Nanobody edits against an EF-Tu/EF1A C-terminal domain-containing protein

The target is a translation elongation factor EF-Tu/EF1A C-terminal domain-containing protein from Xanthomonadaceae.

Target sequence: MNPDVAIEVRFKTPDEGGRTKSIKAQTYSCPMLIDEEGYDCRLLLKGDEILLGERYVIDVKFMNADLVLPKLFVDKAISLWEGKIIATGRILRIYS

Starting nanobody binder, numbered sequentially along the chain: QVQLQESGGGLVQAGESLRLSCAASGGTFRIATMGWFRQAPGKEREFVASIDWSRGTTYAMDFVKGRFTISRDNSKNTLYLQMNSLKPEDTAVYYCAAIVVTLVGGYRIFKLYWGQGTQVTVSS

Computed backbone of the complex, before any changes:
């Protein structure tokens, strides 16, 4: 699967209103919020464990890349949402 | 397009109760989630509680569990927050938020809307 962007992102701790457990999976699907609009995306975790409160660089694939990519640029602020904001970060790289 | 109107804020004494309401309107829309956030002076806006609109599943921060109850009325597109046993540290502007789903080109697009906020002040 070829990613569309890389993000630098931090998942919120439970005390910050985030998830209660870390994530260990090949992929993780959730909407990404960009300028208060959410777009379905898939985080390519490759089996790594993502600890809450720590920063990671994660490759991302969008379900609707043609609608999303024109809104993005390096350093663009983003959030991840799963019933609530669970992570915040920025676009680190856009793959062409 | 979606408008959120909060009501029910005010000045109360510690230990008293308030009930906040938030009505969503503005044409045809489908609510995915609604919730409450609050912002005290000099602090960042913080999540309080939310409810999955279709399933009714709720999420709430530990600092309000047992005191605050989130609920909704699907027929009125209205969100509620019952706040009991209020403390001075609950003093904040309370914001209603909604995530609404639409389809564009067959894909789901989620849009976050905010209300204007309602002041809650709890005196000792």
């Amino acid at each position: 699967m070829n990613p569309d962007v890389a993000i630098e992102v931090r998942f919120k701790t439970p005390d910050e209103g985030g998830r209660t457990k870390s994530i260990k999976a090949q992929t993780y699907s959730c909407p990404m919020l960009i300028d208060e609009e959410g777009y379905d995306c898939r985080l390519l975790l490759k089996g790594d464990e993502i600890l809450l409160g720590e920063r990671y660089v994660i490759d991302v694939k969008f379900m609707n890349a043609d609608l999303v990519l024109p809104k993005l640029f390096v350093d663009k602020a983003i959030s991840l949402w799963e019933g609530k904001i669970i992570a915040t970060g920025r676009i680190l790289r856009i793959y062409s | 397009q979606v408008q959120l109107q909060e009501s029910g804020g005010g000045l109360v004494q510690a230990g008293e109760s308030l009930r906040l309401s938030c009505a969503a309107s503005g044409g045809t829309f489908r609510i995915a989630t609604m919730g409450w956030f609050r912002q005290a002076p000099g602090k960042e806006r913080e999540f309080v509680a939310s409810i999955d609109w279709s399933r009714g599943t709720t999420y709430a921060m530990d600092f309000v569990k047992g005191r605050f109850t989130i609920s909704r009325d699907n027929s009125k597109n209205t969100l509620y927050l019952q706040m009991n046993s209020l403390k001075p540290e609950d003093t904040a502007v309370y914001y209603c938020a909604a995530i609404v789903v639409t389809l564009v080109g067959g894909y789901r697009i989620f849009k976050l809307y905010w209300g204007q906020g309602t002041q809650v002040t709890v005196s000792s």

All structures and changes in binding described here are computed predictions, not measurements.

Trial 1 introduces R108N/F110N/L112R into the binder's CDR3, and predicted affinity is much lower. In the parent sequence, R108 forms a salt bridge with target D40, F110 packs against target P31, G38 and W81, and L112 rests on target E36. The backbones of F110 and L112 also hydrogen-bond to those of target G38 and E36, respectively. The variant has no reliable bound structure. Losing a charge pair and two hydrophobic side chains could explain this, but their shares cannot be separated, and the edits are discarded.

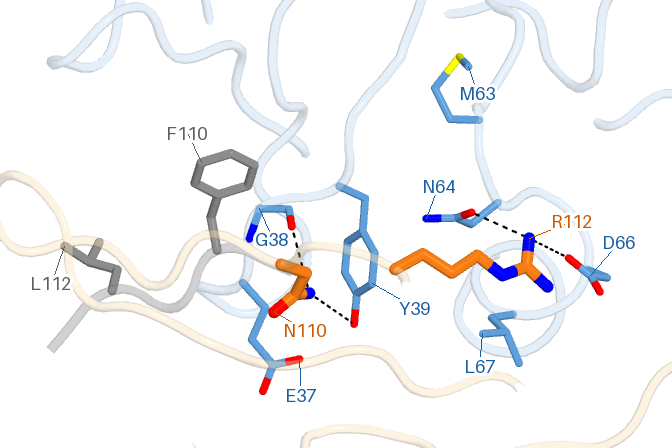
F110N and L112R near target E37, G38 and Y39, with old side chains in gray, new ones in orange and target residues in blue. These views use one predicted model apiece and draw its polar contacts as dashes; the text follows the consensus of the predictions, so the two can differ.

Trial 2 makes R108G alone and gives much lower predicted affinity. Glycine has no side chain to pair with target D40, and the binder can no longer be placed with confidence. The salt bridge is probably an important anchor, although glycine may also loosen the loop. R108 is retained.

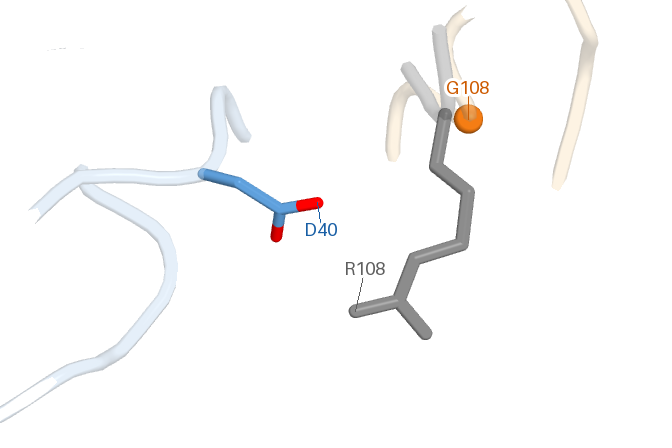
R108G beside target D40.

In trial 3, the CDR3 edit Y107D leaves predicted affinity much lower. The parent tyrosine lies against target M63 and N64, both in a loop, whereas the aspartate variant yields no dependable complex. A short, charged side chain is costly to remove from water and probably suits this uncharged patch poorly. The edit is dropped.

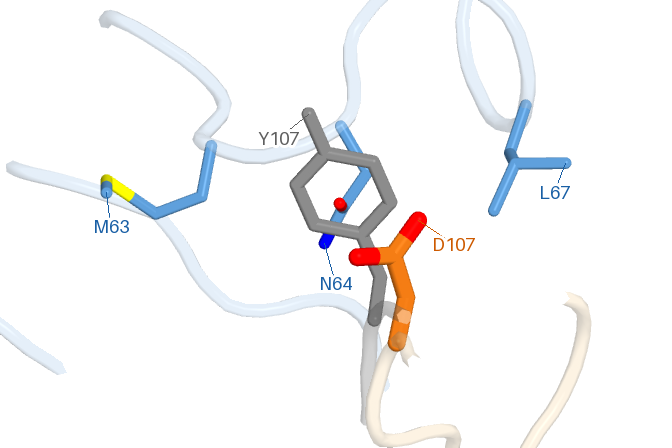
Y107D near target M63, N64 and L67.

Trial 4 combines A32Y in CDR1 with R108E/F110I in CDR3, and predicted affinity is again much lower. Binder A32 only grazes target W81, and the arrangement of the new side chains is uncertain. Glutamate at 108 would face target D40 with a like charge, while isoleucine at 110 lacks the ring that lay against target P31, G38 and W81. Either could be damaging, as could the added bulk at 32. None is kept.

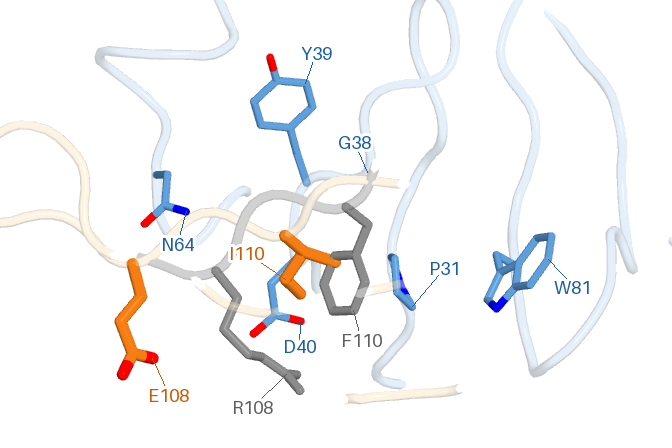
R108E and F110I with target P31, G38, D40 and W81.

With Y107T in trial 5, predicted affinity is essentially unchanged. Threonine gives up the contact with target M63, but it hydrogen-bonds to target N64 and packs against both N64 and the helical residue L67. These interactions appear to compensate for the lost ring, suggesting that the site accepts a small polar side chain if it is neutral. With no gain, the parent sequence keeps Y107.

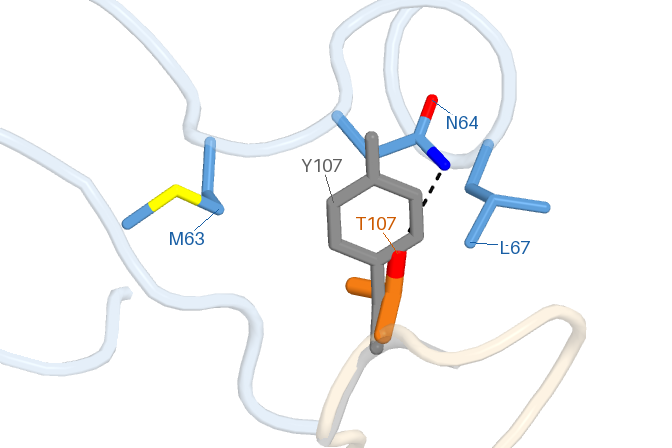
Y107T beside target M63, N64 and L67.

Trial 6 tests F110W, for which predicted affinity is about the same. Tryptophan preserves the packing on target P31 and G38 and the backbone hydrogen bond to G38. It loses target W81 and reaches Y39 and D40 instead. The site evidently has room for a larger aromatic ring, but the exchange seems to be an even one, and it is not adopted.

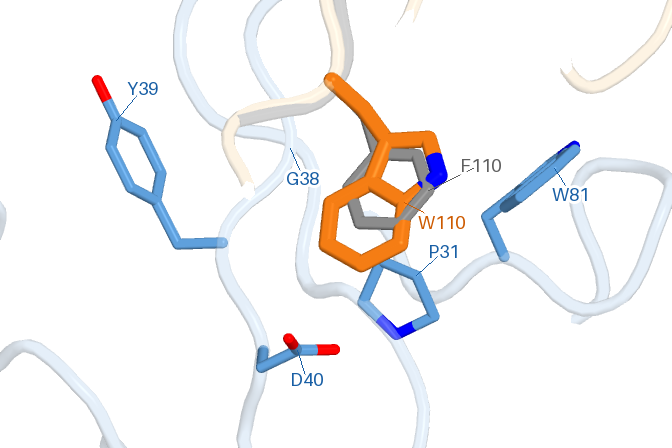
F110W among target P31, G38, Y39, D40 and W81.

Trial 7 applies V104S/R108G/L112M, all in CDR3, and predicted affinity is much lower. In the parent sequence these positions contact target L67, D40 and E36, respectively; for the variant, no trustworthy binding mode emerges. R108G had a similarly large effect alone, so the result says little about serine at 104 or methionine at 112. The set is rejected.

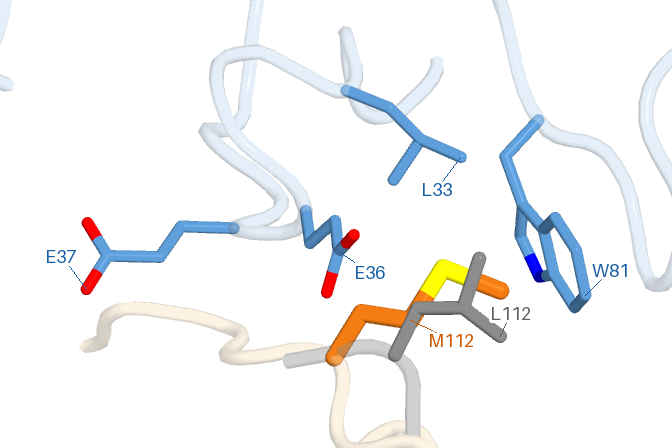
L112M near target L33, E36, E37 and W81.

The edit in trial 8 is V100A, and predicted affinity shows no real change. Although binder position 100 belongs to CDR3, neither valine nor alanine makes a lasting contact with the target. Trimming the side chain presumably removes nothing the interface depends on. The parent sequence keeps valine.

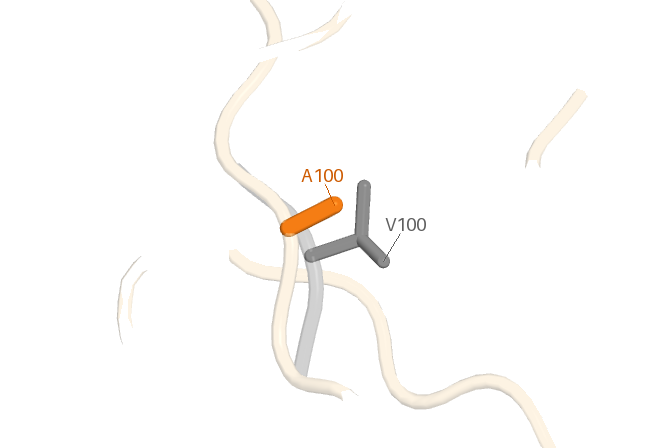
V100A, with no target residue close enough to be drawn.

Trial 9 makes Y107I, which gives lower predicted affinity. The tyrosine's packing on target M63 and N64 gives way to a complex too uncertain to interpret. Isoleucine is branched like the tolerated threonine, but it cannot hydrogen-bond through its side chain, and it lacks tyrosine's flat ring. Together with the aspartate result, this suggests that the position suits a neutral side chain with some polar character. Y107 stays.

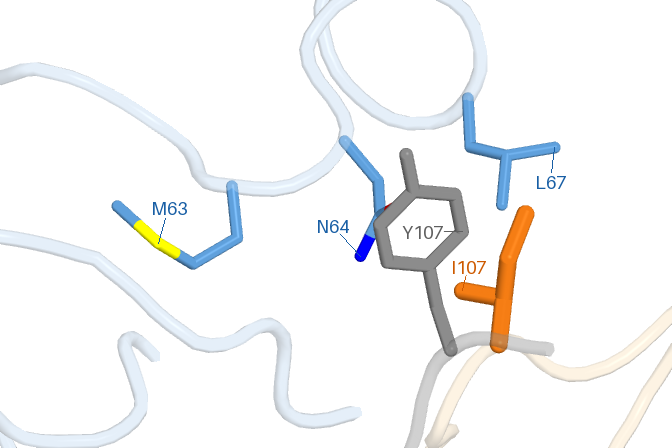
Y107I near target M63, N64 and L67.

In trial 10, F110Y gives higher predicted affinity. Tyrosine keeps the phenylalanine's contacts with target P31, G38 and W81, along with the backbone hydrogen bond to G38. It also packs against target D40 and forms a hydrogen bond with it. The likely advantage is that the added hydroxyl finds a carboxylate partner at no cost to the existing ring packing. F110Y enters the parent sequence.

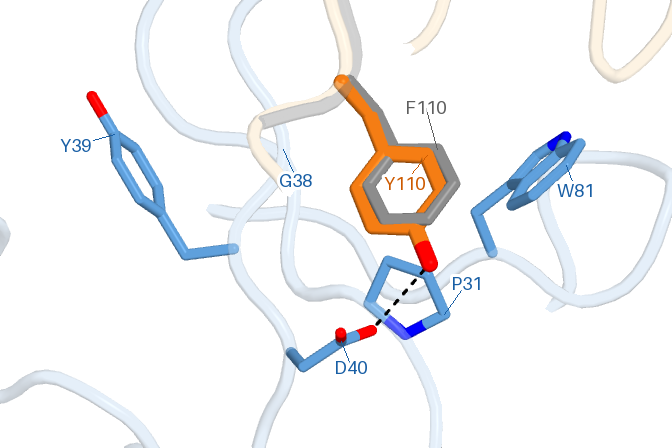
F110Y among target P31, G38, D40 and W81.

Trial 11 makes T33S/Y59R/Y110W, spanning all three CDRs, and predicted affinity is lower. Binder T33 packs on target W81, whereas serine only brushes W81 and G83. Binder Y59 lies against target G83 and K84, and arginine there puts a positive charge close to that lysine. W110 keeps the hydrogen bonds to target G38 and D40 but loses packing on D40 and W81. Elsewhere, binder M61 gains contact with target D15, and binder Y107 with target L67. Thinner packing and charge repulsion plausibly outweigh these gains, though no single edit can be blamed. The parent sequence is unchanged.

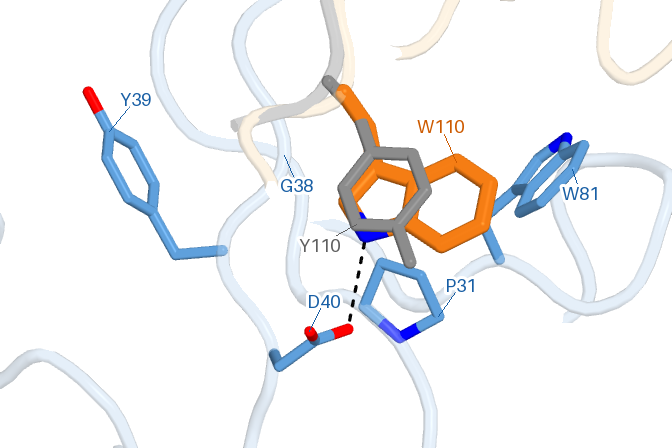
Y110W with target P31, G38, D40 and W81.

Trial 12 places T33K in CDR1, and predicted affinity is much lower. The compact threonine sits against target W81, while the lysine variant does not settle into a credible complex. A long, charged side chain is probably hard to accommodate in this spot, even with the acidic target E82 nearby. The edit is discarded.

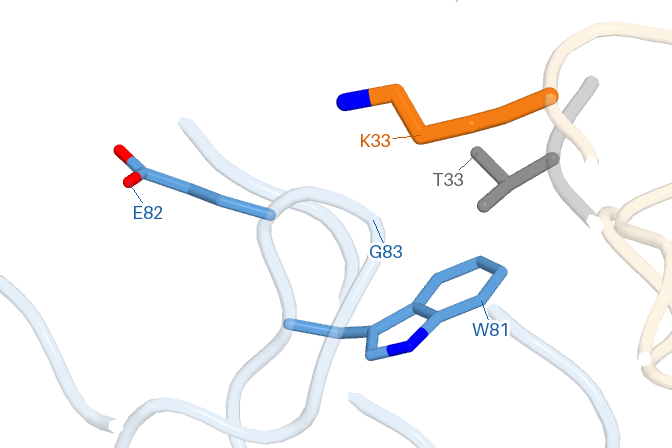
T33K near target W81, E82 and G83.

For Y110P, in trial 13, predicted affinity is much lower, and the binder's position on the target becomes uncertain. Proline removes the aromatic ring and the hydroxyl available to target D40. It also restricts the backbone and has no amide hydrogen, which may disturb the main-chain pairing with target G38. Y110 is retained.

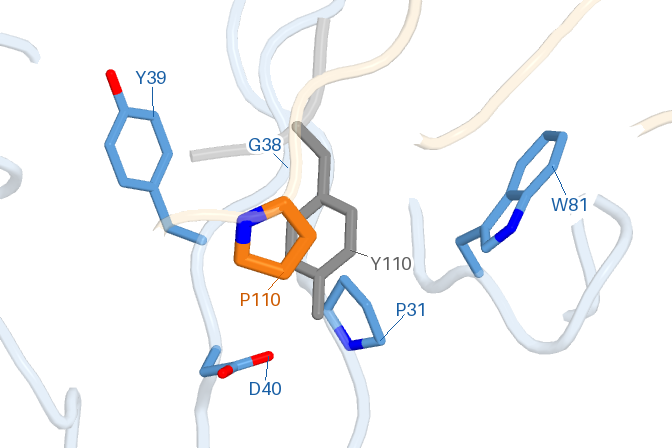
Y110P near target P31, G38, D40 and W81.

Trial 14 introduces T33I and yields lower predicted affinity. Isoleucine packs on target G83 in place of W81. The hydrogen bond from binder S50, in CDR2, to the backbone of target G83 disappears, as does the contact of framework residue M61 with target E16. Binder D62 no longer lies near the like-charged target D15, but that relief is apparently insufficient. The larger side chain may shift this side of the binder, and T33 stays.

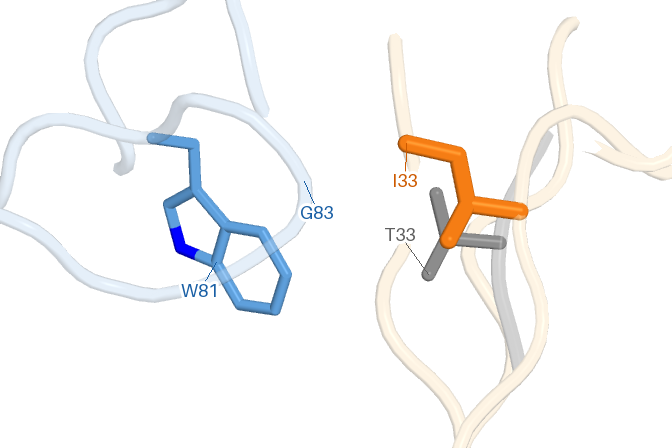
T33I beside target W81 and G83.

Trial 15 tests Y110V, and predicted affinity is much lower, with no convincing bound structure. Unlike proline, valine can still donate a backbone hydrogen bond, so that ability alone does not seem to be enough. A short, branched side chain probably cannot cover the surface from target P31 and G38 to D40 and W81 as the aromatic residues largely do. The edit is dropped.

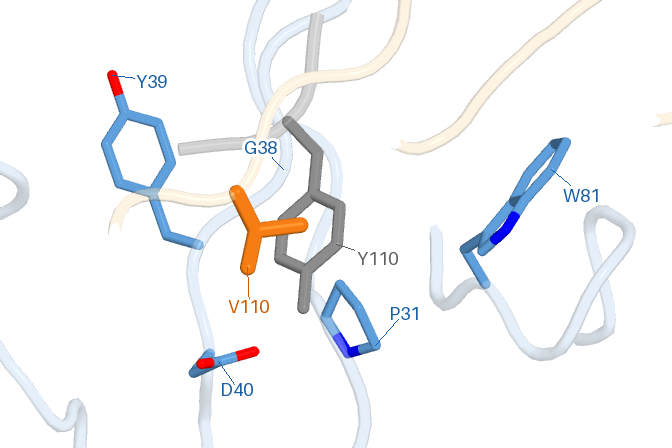
Y110V near target P31, G38, D40 and W81.

With I99L in CDR3, trial 16 gives higher predicted affinity. Both isomers pack against target W81, so the visible differences lie elsewhere. Binder L112 now also reaches W81, binder M61 trades target E16 for D15, and the like-charge approach of binder D62 to target D15 is gone. Binder V104 loses its contact with target L67. Leucine's different branching may let the binder settle more closely around the tryptophan. I99L is carried forward.

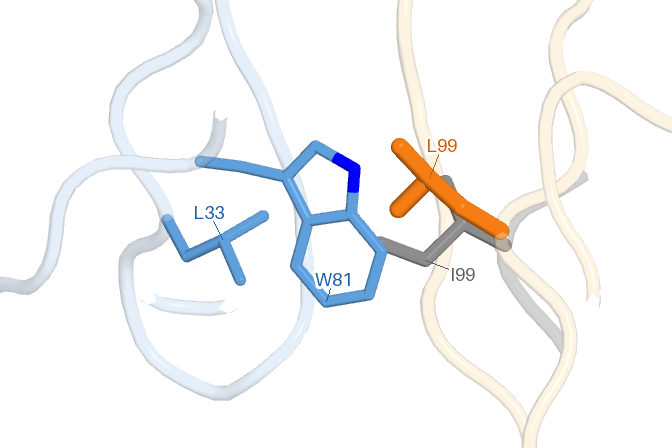
I99L beside target L33 and W81.

Trial 17 makes L99Y, and predicted affinity is much lower. Tyrosine still touches target W81 and adds target L33, and binder V104 regains target L67, but binder L112 loses W81. The contacts do not fully explain so large a drop. One possibility is that the ring crowds a space suited to leucine or isoleucine. The parent sequence keeps L99.

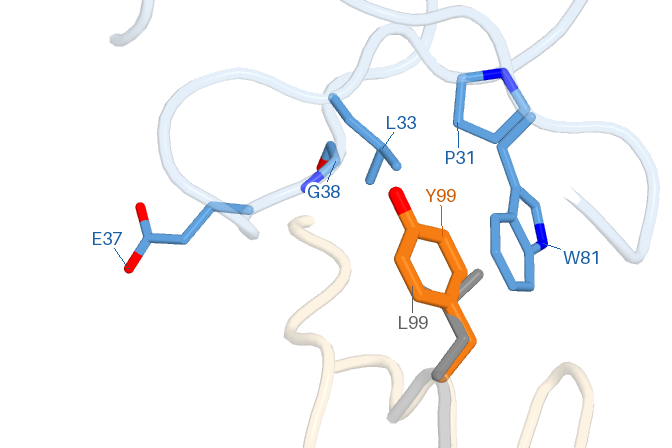
L99Y among target P31, L33, G38 and W81.

Trial 18 combines T57I/T58I in CDR2 with I109V in CDR3, and predicted affinity is much higher. Binder positions 57 and 58 have no persistent contact with the target before or after the edits. At 109, valine keeps the isoleucine's packing on target Y39 but no longer reaches target L67. These contacts do not account for the gain. An indirect effect on loop shape is possible, but it cannot be assigned to any one edit. All three join the parent sequence.

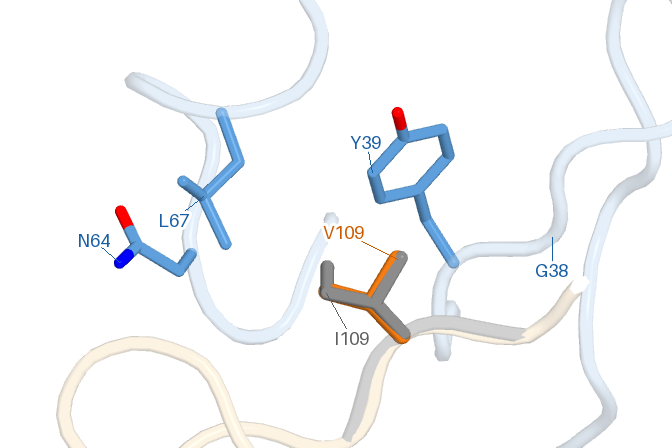
I109V near target Y39, N64 and L67.

In trial 19, the CDR3 edit L112F gives lower predicted affinity. Phenylalanine maintains leucine's packing on target E36 and W81 and the backbone hydrogen bond to E36, while binder M61 loses its contact with target D15. The local contacts offer no clear explanation, though the rigid ring may tilt the binder enough to affect another part of the interface. L112 is retained.

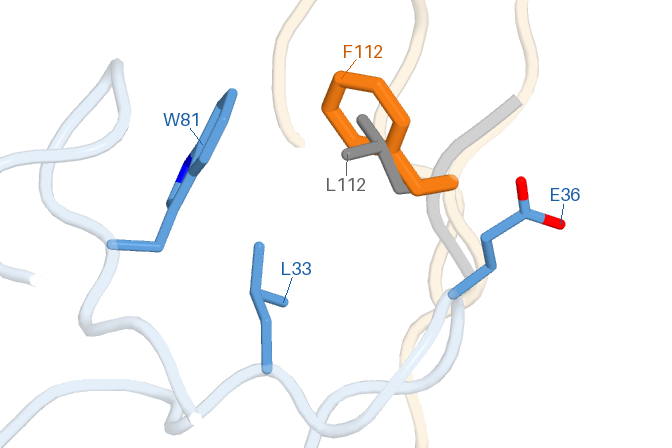
L112F beside target L33, E36 and W81.

The best design overall is that of trial 18, carrying T57I/T58I/I99L/I109V/F110Y. Its predicted affinity is much higher than that of the starting design, and its interface is modelled with confidence.

Final sequence: QVQLQESGGGLVQAGESLRLSCAASGGTFRIATMGWFRQAPGKEREFVASIDWSRGIIYAMDFVKGRFTISRDNSKNTLYLQMNSLKPEDTAVYYCAALVVTLVGGYRVYKLYWGQGTQVTVSS

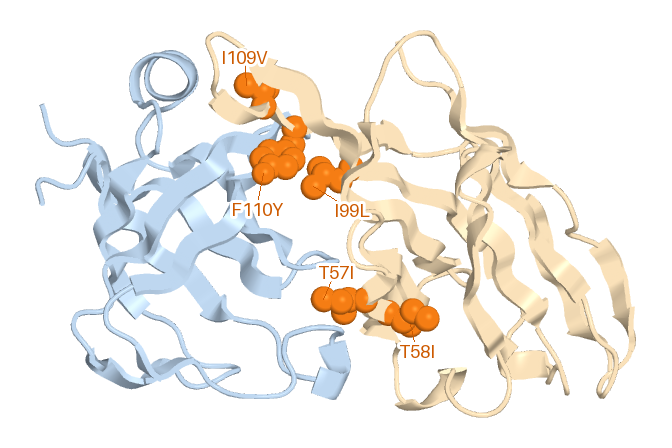
The whole final complex, with the target in pale blue, the binder in pale orange and the side chains that differ from the start as orange spheres.

The predictions favor a binder whose CDR3 runs along target E36 to D40, with backbone hydrogen bonds from positions 110 and 112. Target D40 is best served by a salt bridge from R108 and a hydrogen bond from Y110. Position 110 needs an aromatic ring over target P31 and G38, with tyrosine preferred. Target W81 favors leucines at 99 and 112 and a compact threonine at 33, which also hydrogen-bonds to it in the final model. Position 107 suits tyrosine or threonine near target N64, and V109 rests on target Y39. Binder F47, S50, Y59 and M61 complete the interface around target D15, G17 and E82 to K84. Isoleucines at 57 and 58 are supported only in combination with V109.

The predictions argue against removing R108, placing proline or valine at 110, aspartate or isoleucine at 107, lysine or isoleucine at 33, tyrosine at 99 or phenylalanine at 112. Like charges facing target D40 or K84 are also probably best avoided, although these were tested only alongside other edits.